Mutational analysis of an antibody Fv designed against a HicA family toxin

The target was a bacterial addiction module toxin of the HicA family, with the sequence: MAIDYSNLLGLTARKLITALEKDGFILQRQKGATRLFRHHDGRRVTMHVHKPGQTLKIGTLKEIIENEAQWEEDDLKRLKLLT

The site addressed by the Fv comprised target strands with their adjoining loops and helices. The starting Fv was: VH: EVQLVESGGGLVQPGGSLRLSCAASGFTPKNFTINWVRQAPGKGLEWVGEIIRQKLGTTTHYAESVKGRFTISRDDSKNSLYLQMNSLKTEDTAVYYCAREYPRKGRKNEGKEYKFPWGQGTTVTVSS VL: DIVMTQTPLSLSVTPGQPASISCKSSQSLDDINGHAFLNWVLQKPGQSPQRLIYEGSKRSSGVPDRFSGSGSGTDFTLKISRVEAEDVGVYYCMQVMGDPTFGQGTKLEIK

Modelled complex:
Amino acid sequence: MAIDYSNLLGLTARKLITALEKDGFILQRQKGATRLFRHHDGRRVTMHVHKPGQTLKIGTLKEIIENEAQWEEDDLKRLKLLT
Amino acid sequence: EVQLVESGGGLVQPGGSLRLSCAASGFTPKNFTINWVRQAPGKGLEWVGEIIRQKLGTTTHYAESVKGRFTISRDDSKNSLYLQMNSLKTEDTAVYYCAREYPRKGRKNEGKEYKFPWGQGTTVTVSS
Amino acid sequence: DIVMTQTPLSLSVTPGQPASISCKSSQSLDDINGHAFLNWVLQKPGQSPQRLIYEGSKRSSGVPDRFSGSGSGTDFTLKISRVEAEDVGVYYCMQVMGDPTFGQGTKLEIK
Repeated sequence: MAIDYSNLLGLTARKLITALEKDGFILQRQKGATRLFRHHDGRRVTMHVHKPGQTLKIGTLKEIIENEAQWEEDDLKRLKLLT
Repeated sequence: EVQLVESGGGLVQPGGSLRLSCAASGFTPKNFTINWVRQAPGKGLEWVGEIIRQKLGTTTHYAESVKGRFTISRDDSKNSLYLQMNSLKTEDTAVYYCAREYPRKGRKNEGKEYKFPWGQGTTVTVSS
Repeated sequence: DIVMTQTPLSLSVTPGQPASISCKSSQSLDDINGHAFLNWVLQKPGQSPQRLIYEGSKRSSGVPDRFSGSGSGTDFTLKISRVEAEDVGVYYCMQVMGDPTFGQGTKLEIK
């Protein structure tokens, strides 16, 4: 549970979306910059993406990783977001 | 124990309004997507809409059959969700359920047994 | 919308015998990894719906192993290996790839 976010600063929306897709999320809805991803186990992730290369604020990263995708450190390593 | 209890159903005339409530206990409603699903008498299940877990504001989606007439909202101080139904039609007659999304098994879950992520339902009858 | 078609719509089964319910979707429900956005839901008489199967084949917590789901793409099957009296109710397949839609339901009765 003690994810070190210092190694995730600068994470781009593109890289995060790739990780979501690797974990089995699919894009369910897109309206403008808002994308809603759904997992077949019922999880949902909402992202606001204006540019694929944009970075995410740390509060947004924490919300997505911990509460929406419900990833732990071993998930982040598996998905190649951490080494 | 996770529990959802619907209330506020009743008899209403076409064109009228009604607000249904969904009282939650055993979990924090803003952390989950909550769905409304209805079942007309003798018919199957129909998804009505959803309120997405809280993030940067409130996001809701609706079935085309109710869009523009129904509104889903959440009151965090009461651990409750609401379905405001306006411009009701006879085809809106149904039992209305609120249902929580299922958590990822074996992760940051609020306990092990989510026996009833659906409420018991509340009946809405729209007739002259 | 994704259309879900169930067959049969009604099923009368002797206790202890198997039952099988078919569900066909108007488009593939598989993700790139082969996981299906398909649930099976049971509504017992006088009760609210409950999820039996998710991801096409995974049983929800507390669901007996006599229930099994299979299939992929557009064709899915729910099987009950030995029907018991408590299994009576209406079974729905439900897709969750888009806005959720349900099959018409299959009413299971004991004869």

All structures and binding outcomes described here were computed by a predictive model, not measured. The prefixes H: and L: mark the binder's heavy and light chains, and unprefixed residues belong to the target. Numbering is sequential along each chain. Each mutant was compared with the parent, the best design up to that point, which was kept unless stated otherwise.

(1) L:G98P replaced a CDR-L3 glycine whose backbone hydrogen-bonded to Gln28. The predicted effect on affinity was detrimental. The mutant could not be placed reliably on the target, but proline's rigid backbone may have been unable to adopt the geometry of that bond.

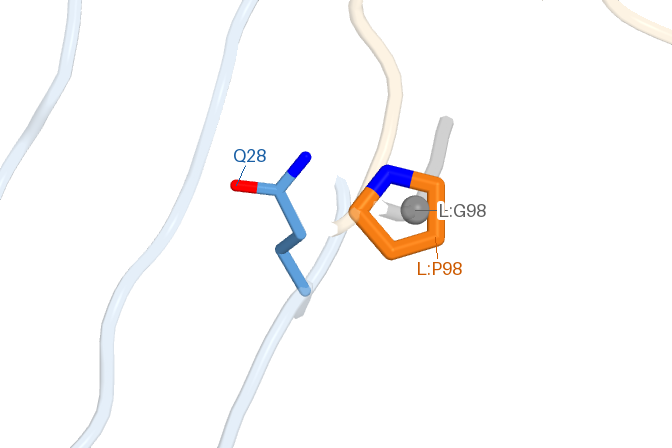
L:G98P beside Gln28, with the old residue in gray, the new side chain in orange and the target in blue. Throughout, dashed lines are the polar contacts of just the one model drawn; a bond that most other predictions lack is treated as absent in the text.

(2) H:R53K altered a CDR-H2 arginine that formed salt bridges with Glu63 and Glu68 and lay against Asn67. On prediction, the mutation seemed binding-neutral. Lysine's retained positive charge may have sufficed for this acidic patch, although no dependable pose was available to show it.

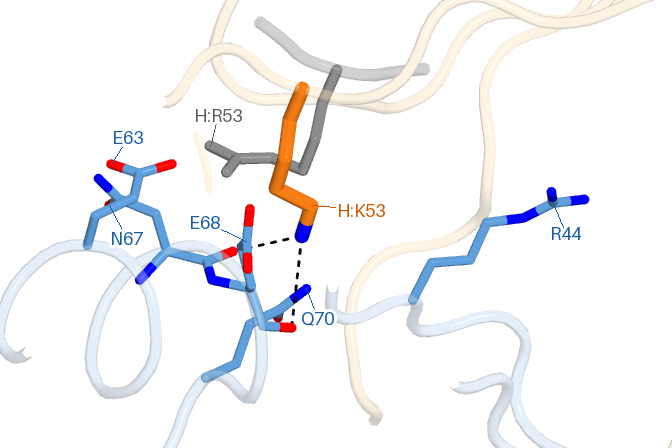
H:R53K with Glu63, Asn67 and Glu68.

(3) L:H35V/L:E55I changed residues in CDR-L1 and CDR-L2 that both contacted and hydrogen-bonded to His40; L:Glu55 also sat near the like-charged Asp41. What the pair did was boost predicted binding greatly, and this mutant became the parent. Both new side chains rested against His40, and H:Ile52 gained contact with Leu36. Nonpolar packing may have suited the histidine ring, but this comparison alone could not apportion the gain.

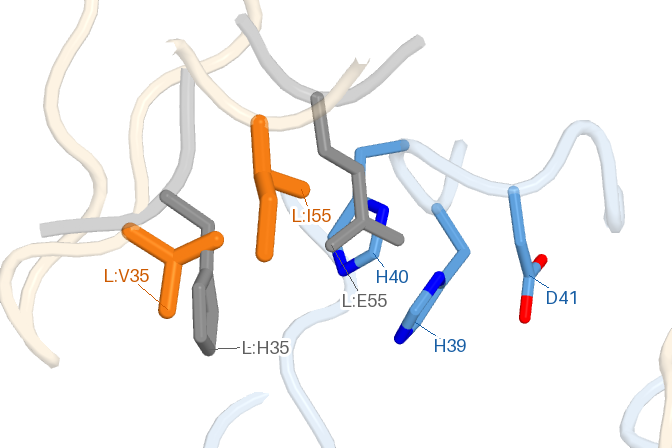
L:H35V/L:E55I with His39, His40 and Asp41.

(4) L:M97G removed a CDR-L3 side chain that packed against Ile26. The computed consequence was greatly weakened binding. Glycine only grazed Ile26, Gln28 and Arg38, suggesting a cost from lost hydrophobic contact and perhaps a looser loop.

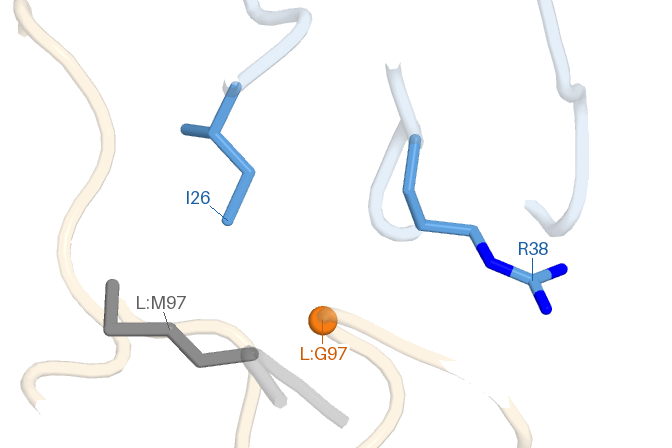
L:M97G with Ile26 and Arg38.

(5) L:I55E restored the original glutamate in place of the isoleucine lying against His40. Under this mutation, predicted affinity moved upward, and the mutant became the parent. L:Glu55 contacted His40 and Asp41, hydrogen-bonding to the former and to the backbone of the latter, while H:Lys55 gained a salt bridge to Glu68. These bonds apparently outweighed repulsion from Asp41. Only L:H35V now distinguished the parent from the start, so the earlier gain could be assigned to the valine.

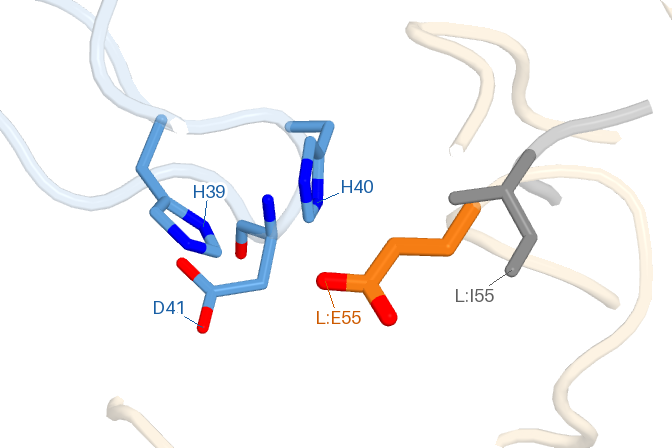
L:I55E with His39, His40 and Asp41.

(6) H:R104H/L:E55Y replaced that glutamate at His40 and Asp41 together with a CDR-H3 arginine. H:Arg104 formed a salt bridge with Asp75, hydrogen-bonded to Gln70 and lay near the positive Arg43 and Arg78. The expected effect on affinity was strongly detrimental. No reliable pose emerged, so contacts could not explain the loss or tie it to either mutation.

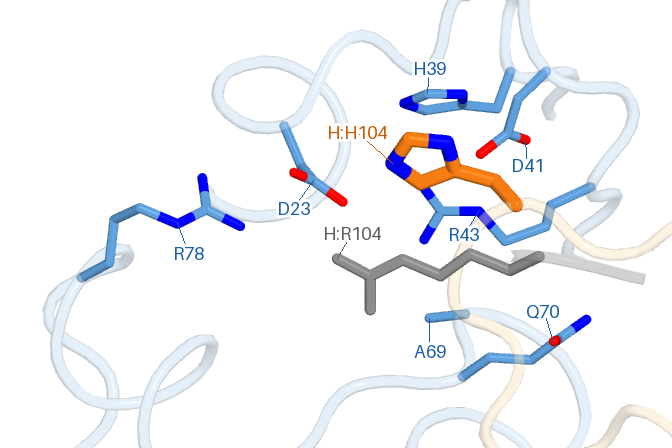
H:R104H, overlaid on the parent's pose, with Asp41, Arg43, Gln70 and Arg78.

(7) L:G98N/L:D99E changed the glycine bonded to Gln28 and the neighboring aspartate paired with Arg29. In the model, the pair seemed to hurt binding. L:Glu99 kept the salt bridge, but L:Asn98 scarcely reached Gln28, and L:Asn33 lost a hydrogen bond to the Lys22 backbone. A preference for glycine would agree with mutant 1, although the longer acid may also have contributed.

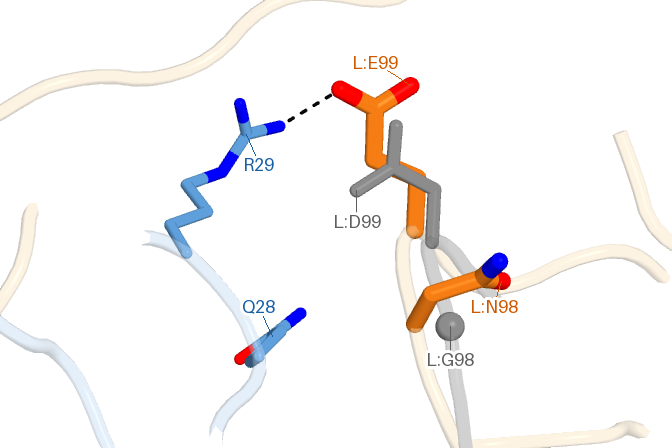
L:G98N/L:D99E with Gln28 and Arg29.

(8) H:E50D shortened the CDR-H2 acid that formed a salt bridge with Arg44. The predicted consequence was weakened binding. The bridge persisted and H:Ile52 gained contact with Arg44, but framework residue H:His61 lost a hydrogen bond to Arg29. Maintaining the bridge with a shorter side chain may have strained the surrounding fit.

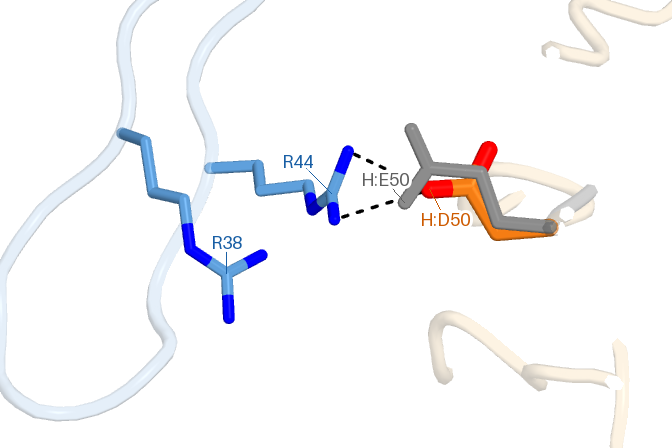
H:E50D with Arg38 and Arg44.

(9) H:R104I/H:R107N removed two CDR-H3 arginines, the first paired with Asp75 and the second with Glu72 and Asp74. Under these mutations, computed affinity was essentially unmoved. H:Ile104 merely brushed Asp41, and H:Asn107 made no lasting contact. New salt bridges from H:Glu101 to Arg38 and Arg44 may have compensated.

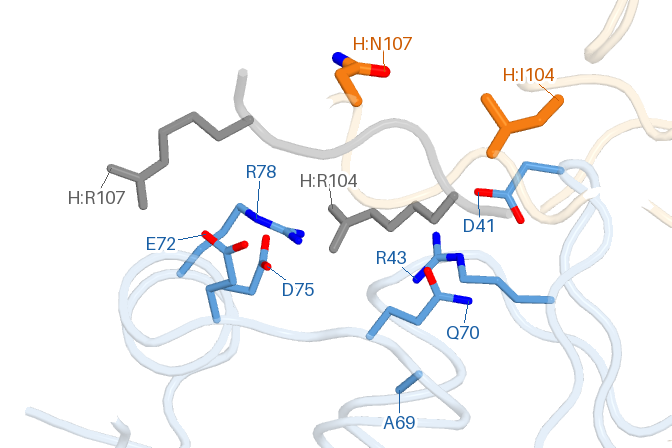
H:R104I/H:R107N with Asp41, Arg43, Gln70, Glu72 and Asp75.

(10) H:T33R/H:R53L changed a CDR-H1 threonine in marginal contact with Arg44 and the arginine that paired with Glu63 and touched Glu68. The modelled effect on affinity was detrimental. H:Arg33 lay against Arg44, H:Leu53 had no stable partner, and H:Lys55 lost its bridge to Glu68, although H:Gln54 gained contacts with Thr46 and Glu68. Repulsion from Arg44, lost pairing with the acidic helix, or both could have been responsible.

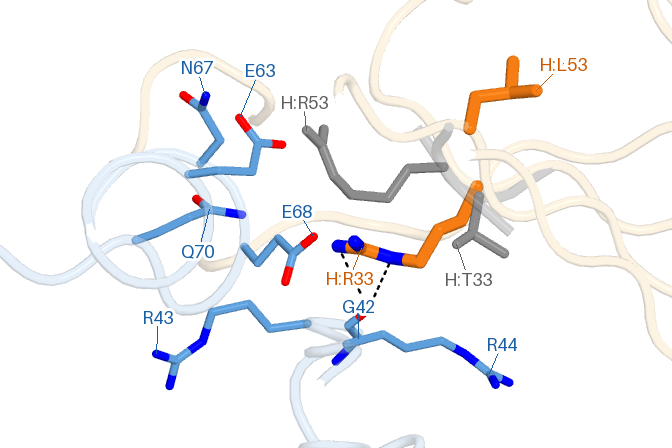
H:T33R/H:R53L with Arg44, Glu63, Asn67 and Glu68.

(11) L:D31Y/L:V35N replaced two CDR-L1 residues that rested against His40, the aspartate also hydrogen-bonding to it. The pair seemed to hurt predicted binding severely. The pose was too uncertain to define contacts, but a bulky tyrosine and a polar replacement for valine could each have disturbed the fit around His40.

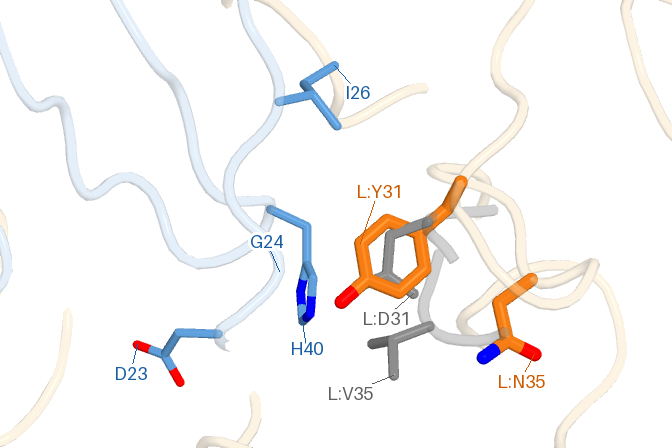
L:D31Y/L:V35N with Asp23, Gly24, Ile26 and His40.

(12) L:V96I enlarged a CDR-L3 valine that touched Arg38 and hydrogen-bonded to it through its own backbone. What this did was boost computed binding, and the mutant became the parent. L:Ile96 packed against Arg38 without that bond, and the L:Met97 backbone gained one to Gln28, while hydrogen bonds from H:His61 and L:Asn33 were lost. The extra carbon may have seated the loop better against the target's strands.

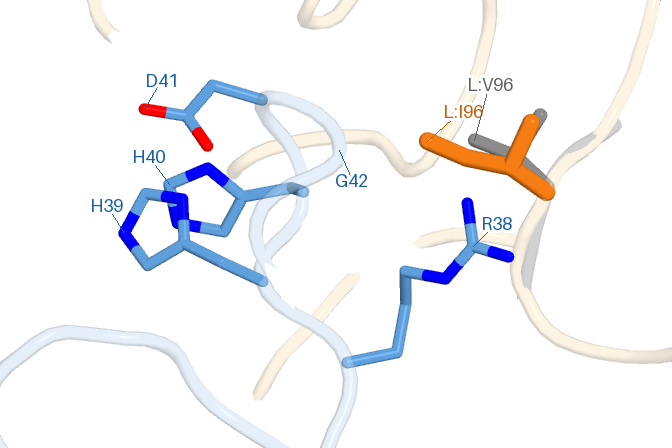
L:V96I with target residues Arg38 to Gly42.

(13) H:K55V/L:P100I replaced a CDR-H2 lysine that paired with Glu68, touched Glu63 and hydrogen-bonded to the Thr46 backbone, along with a CDR-L3 proline lacking persistent target contact. The expected consequence was weakened binding. H:Val55 retained only the Glu63 contact, and L:Ile100 grazed Arg38. Loss of the lysine's polar bonds was a plausible cause, though removing the proline could also have altered CDR-L3.

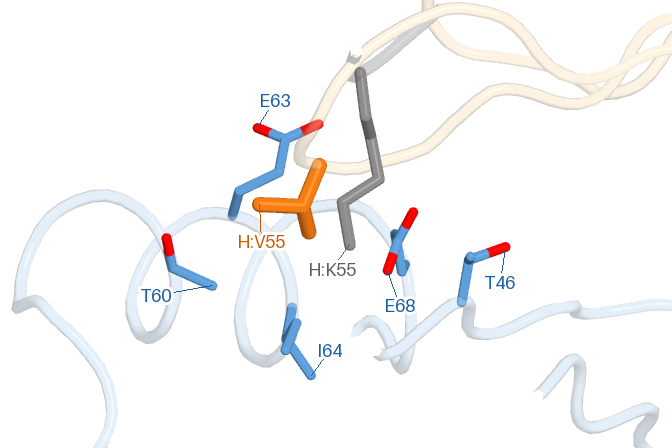
H:K55V with Thr46, Glu63, Ile64 and Glu68.

(14) L:E55K reversed the charge of the glutamate hydrogen-bonded to His40 and the Asp41 backbone. Under this mutation, predicted affinity moved downward. L:Lys55 only lay against His40, the pose shifted, and H:Lys55 lost its bond to Thr46. As in mutant 5, accepting hydrogen bonds here appeared to matter more than avoiding a like charge beside Asp41.

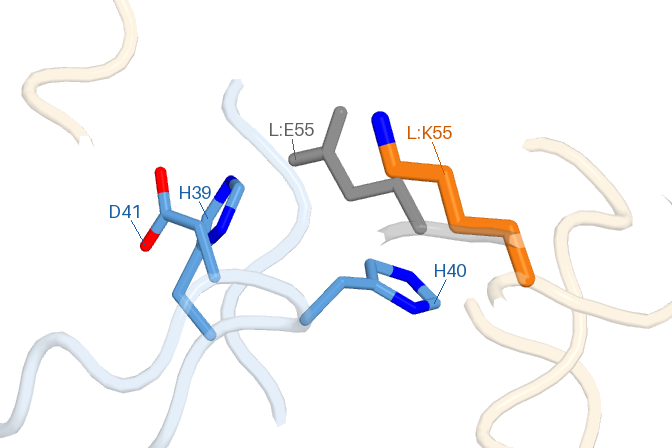
L:E55K with His39, His40 and Asp41.

(15) H:K108H changed a CDR-H3 lysine that scarcely touched Glu72. In the prediction, it seemed binding-neutral. Histidine made similarly slight contact with Glu72, consistent with a peripheral position.

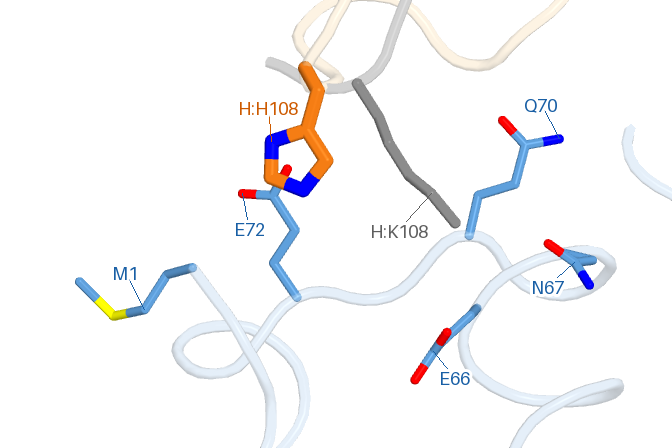
H:K108H with Asn67, Gln70 and Glu72.

The best design overall was mutant 12, carrying L:H35V/L:V96I. It was predicted to bind far better than the start, and its interface was modelled with moderate confidence. Its sequence was: VH: EVQLVESGGGLVQPGGSLRLSCAASGFTPKNFTINWVRQAPGKGLEWVGEIIRQKLGTTTHYAESVKGRFTISRDDSKNSLYLQMNSLKTEDTAVYYCAREYPRKGRKNEGKEYKFPWGQGTTVTVSS VL: DIVMTQTPLSLSVTPGQPASISCKSSQSLDDINGVAFLNWVLQKPGQSPQRLIYEGSKRSSGVPDRFSGSGSGTDFTLKISRVEAEDVGVYYCMQIMGDPTFGQGTKLEIK

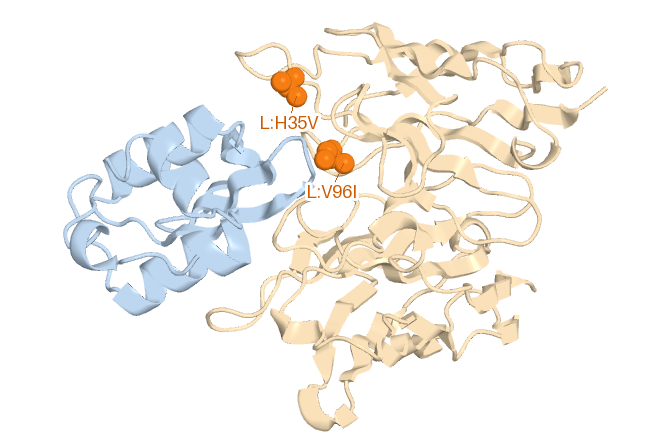
The final complex, with the target pale blue, the binder pale orange and the side chains changed by L:H35V/L:V96I as orange spheres.

Overall, the predictions favored surrounding His40 with both nonpolar packing, from L:Val35 and the untested L:Phe37, and hydrogen-bonding acids at L:Asp31 and L:Glu55. Along the strands, they favored hydrophobic side chains at L:Ile96 and L:Met97 against Arg38 and Ile26, glycine at L:98 beside Gln28, and the full reach of H:Glu50 toward Arg44. The favored interface also paired L:Asp99 with Arg29 and set positive residues at H:53 and H:55 against Glu63 and Glu68, whereas CDR-H3 tolerated some replacements of its basic residues. The predictions argued against stripping the L:Met97 side chain, placing proline at L:98, shortening H:Glu50, or exchanging L:Glu55 for isoleucine or lysine.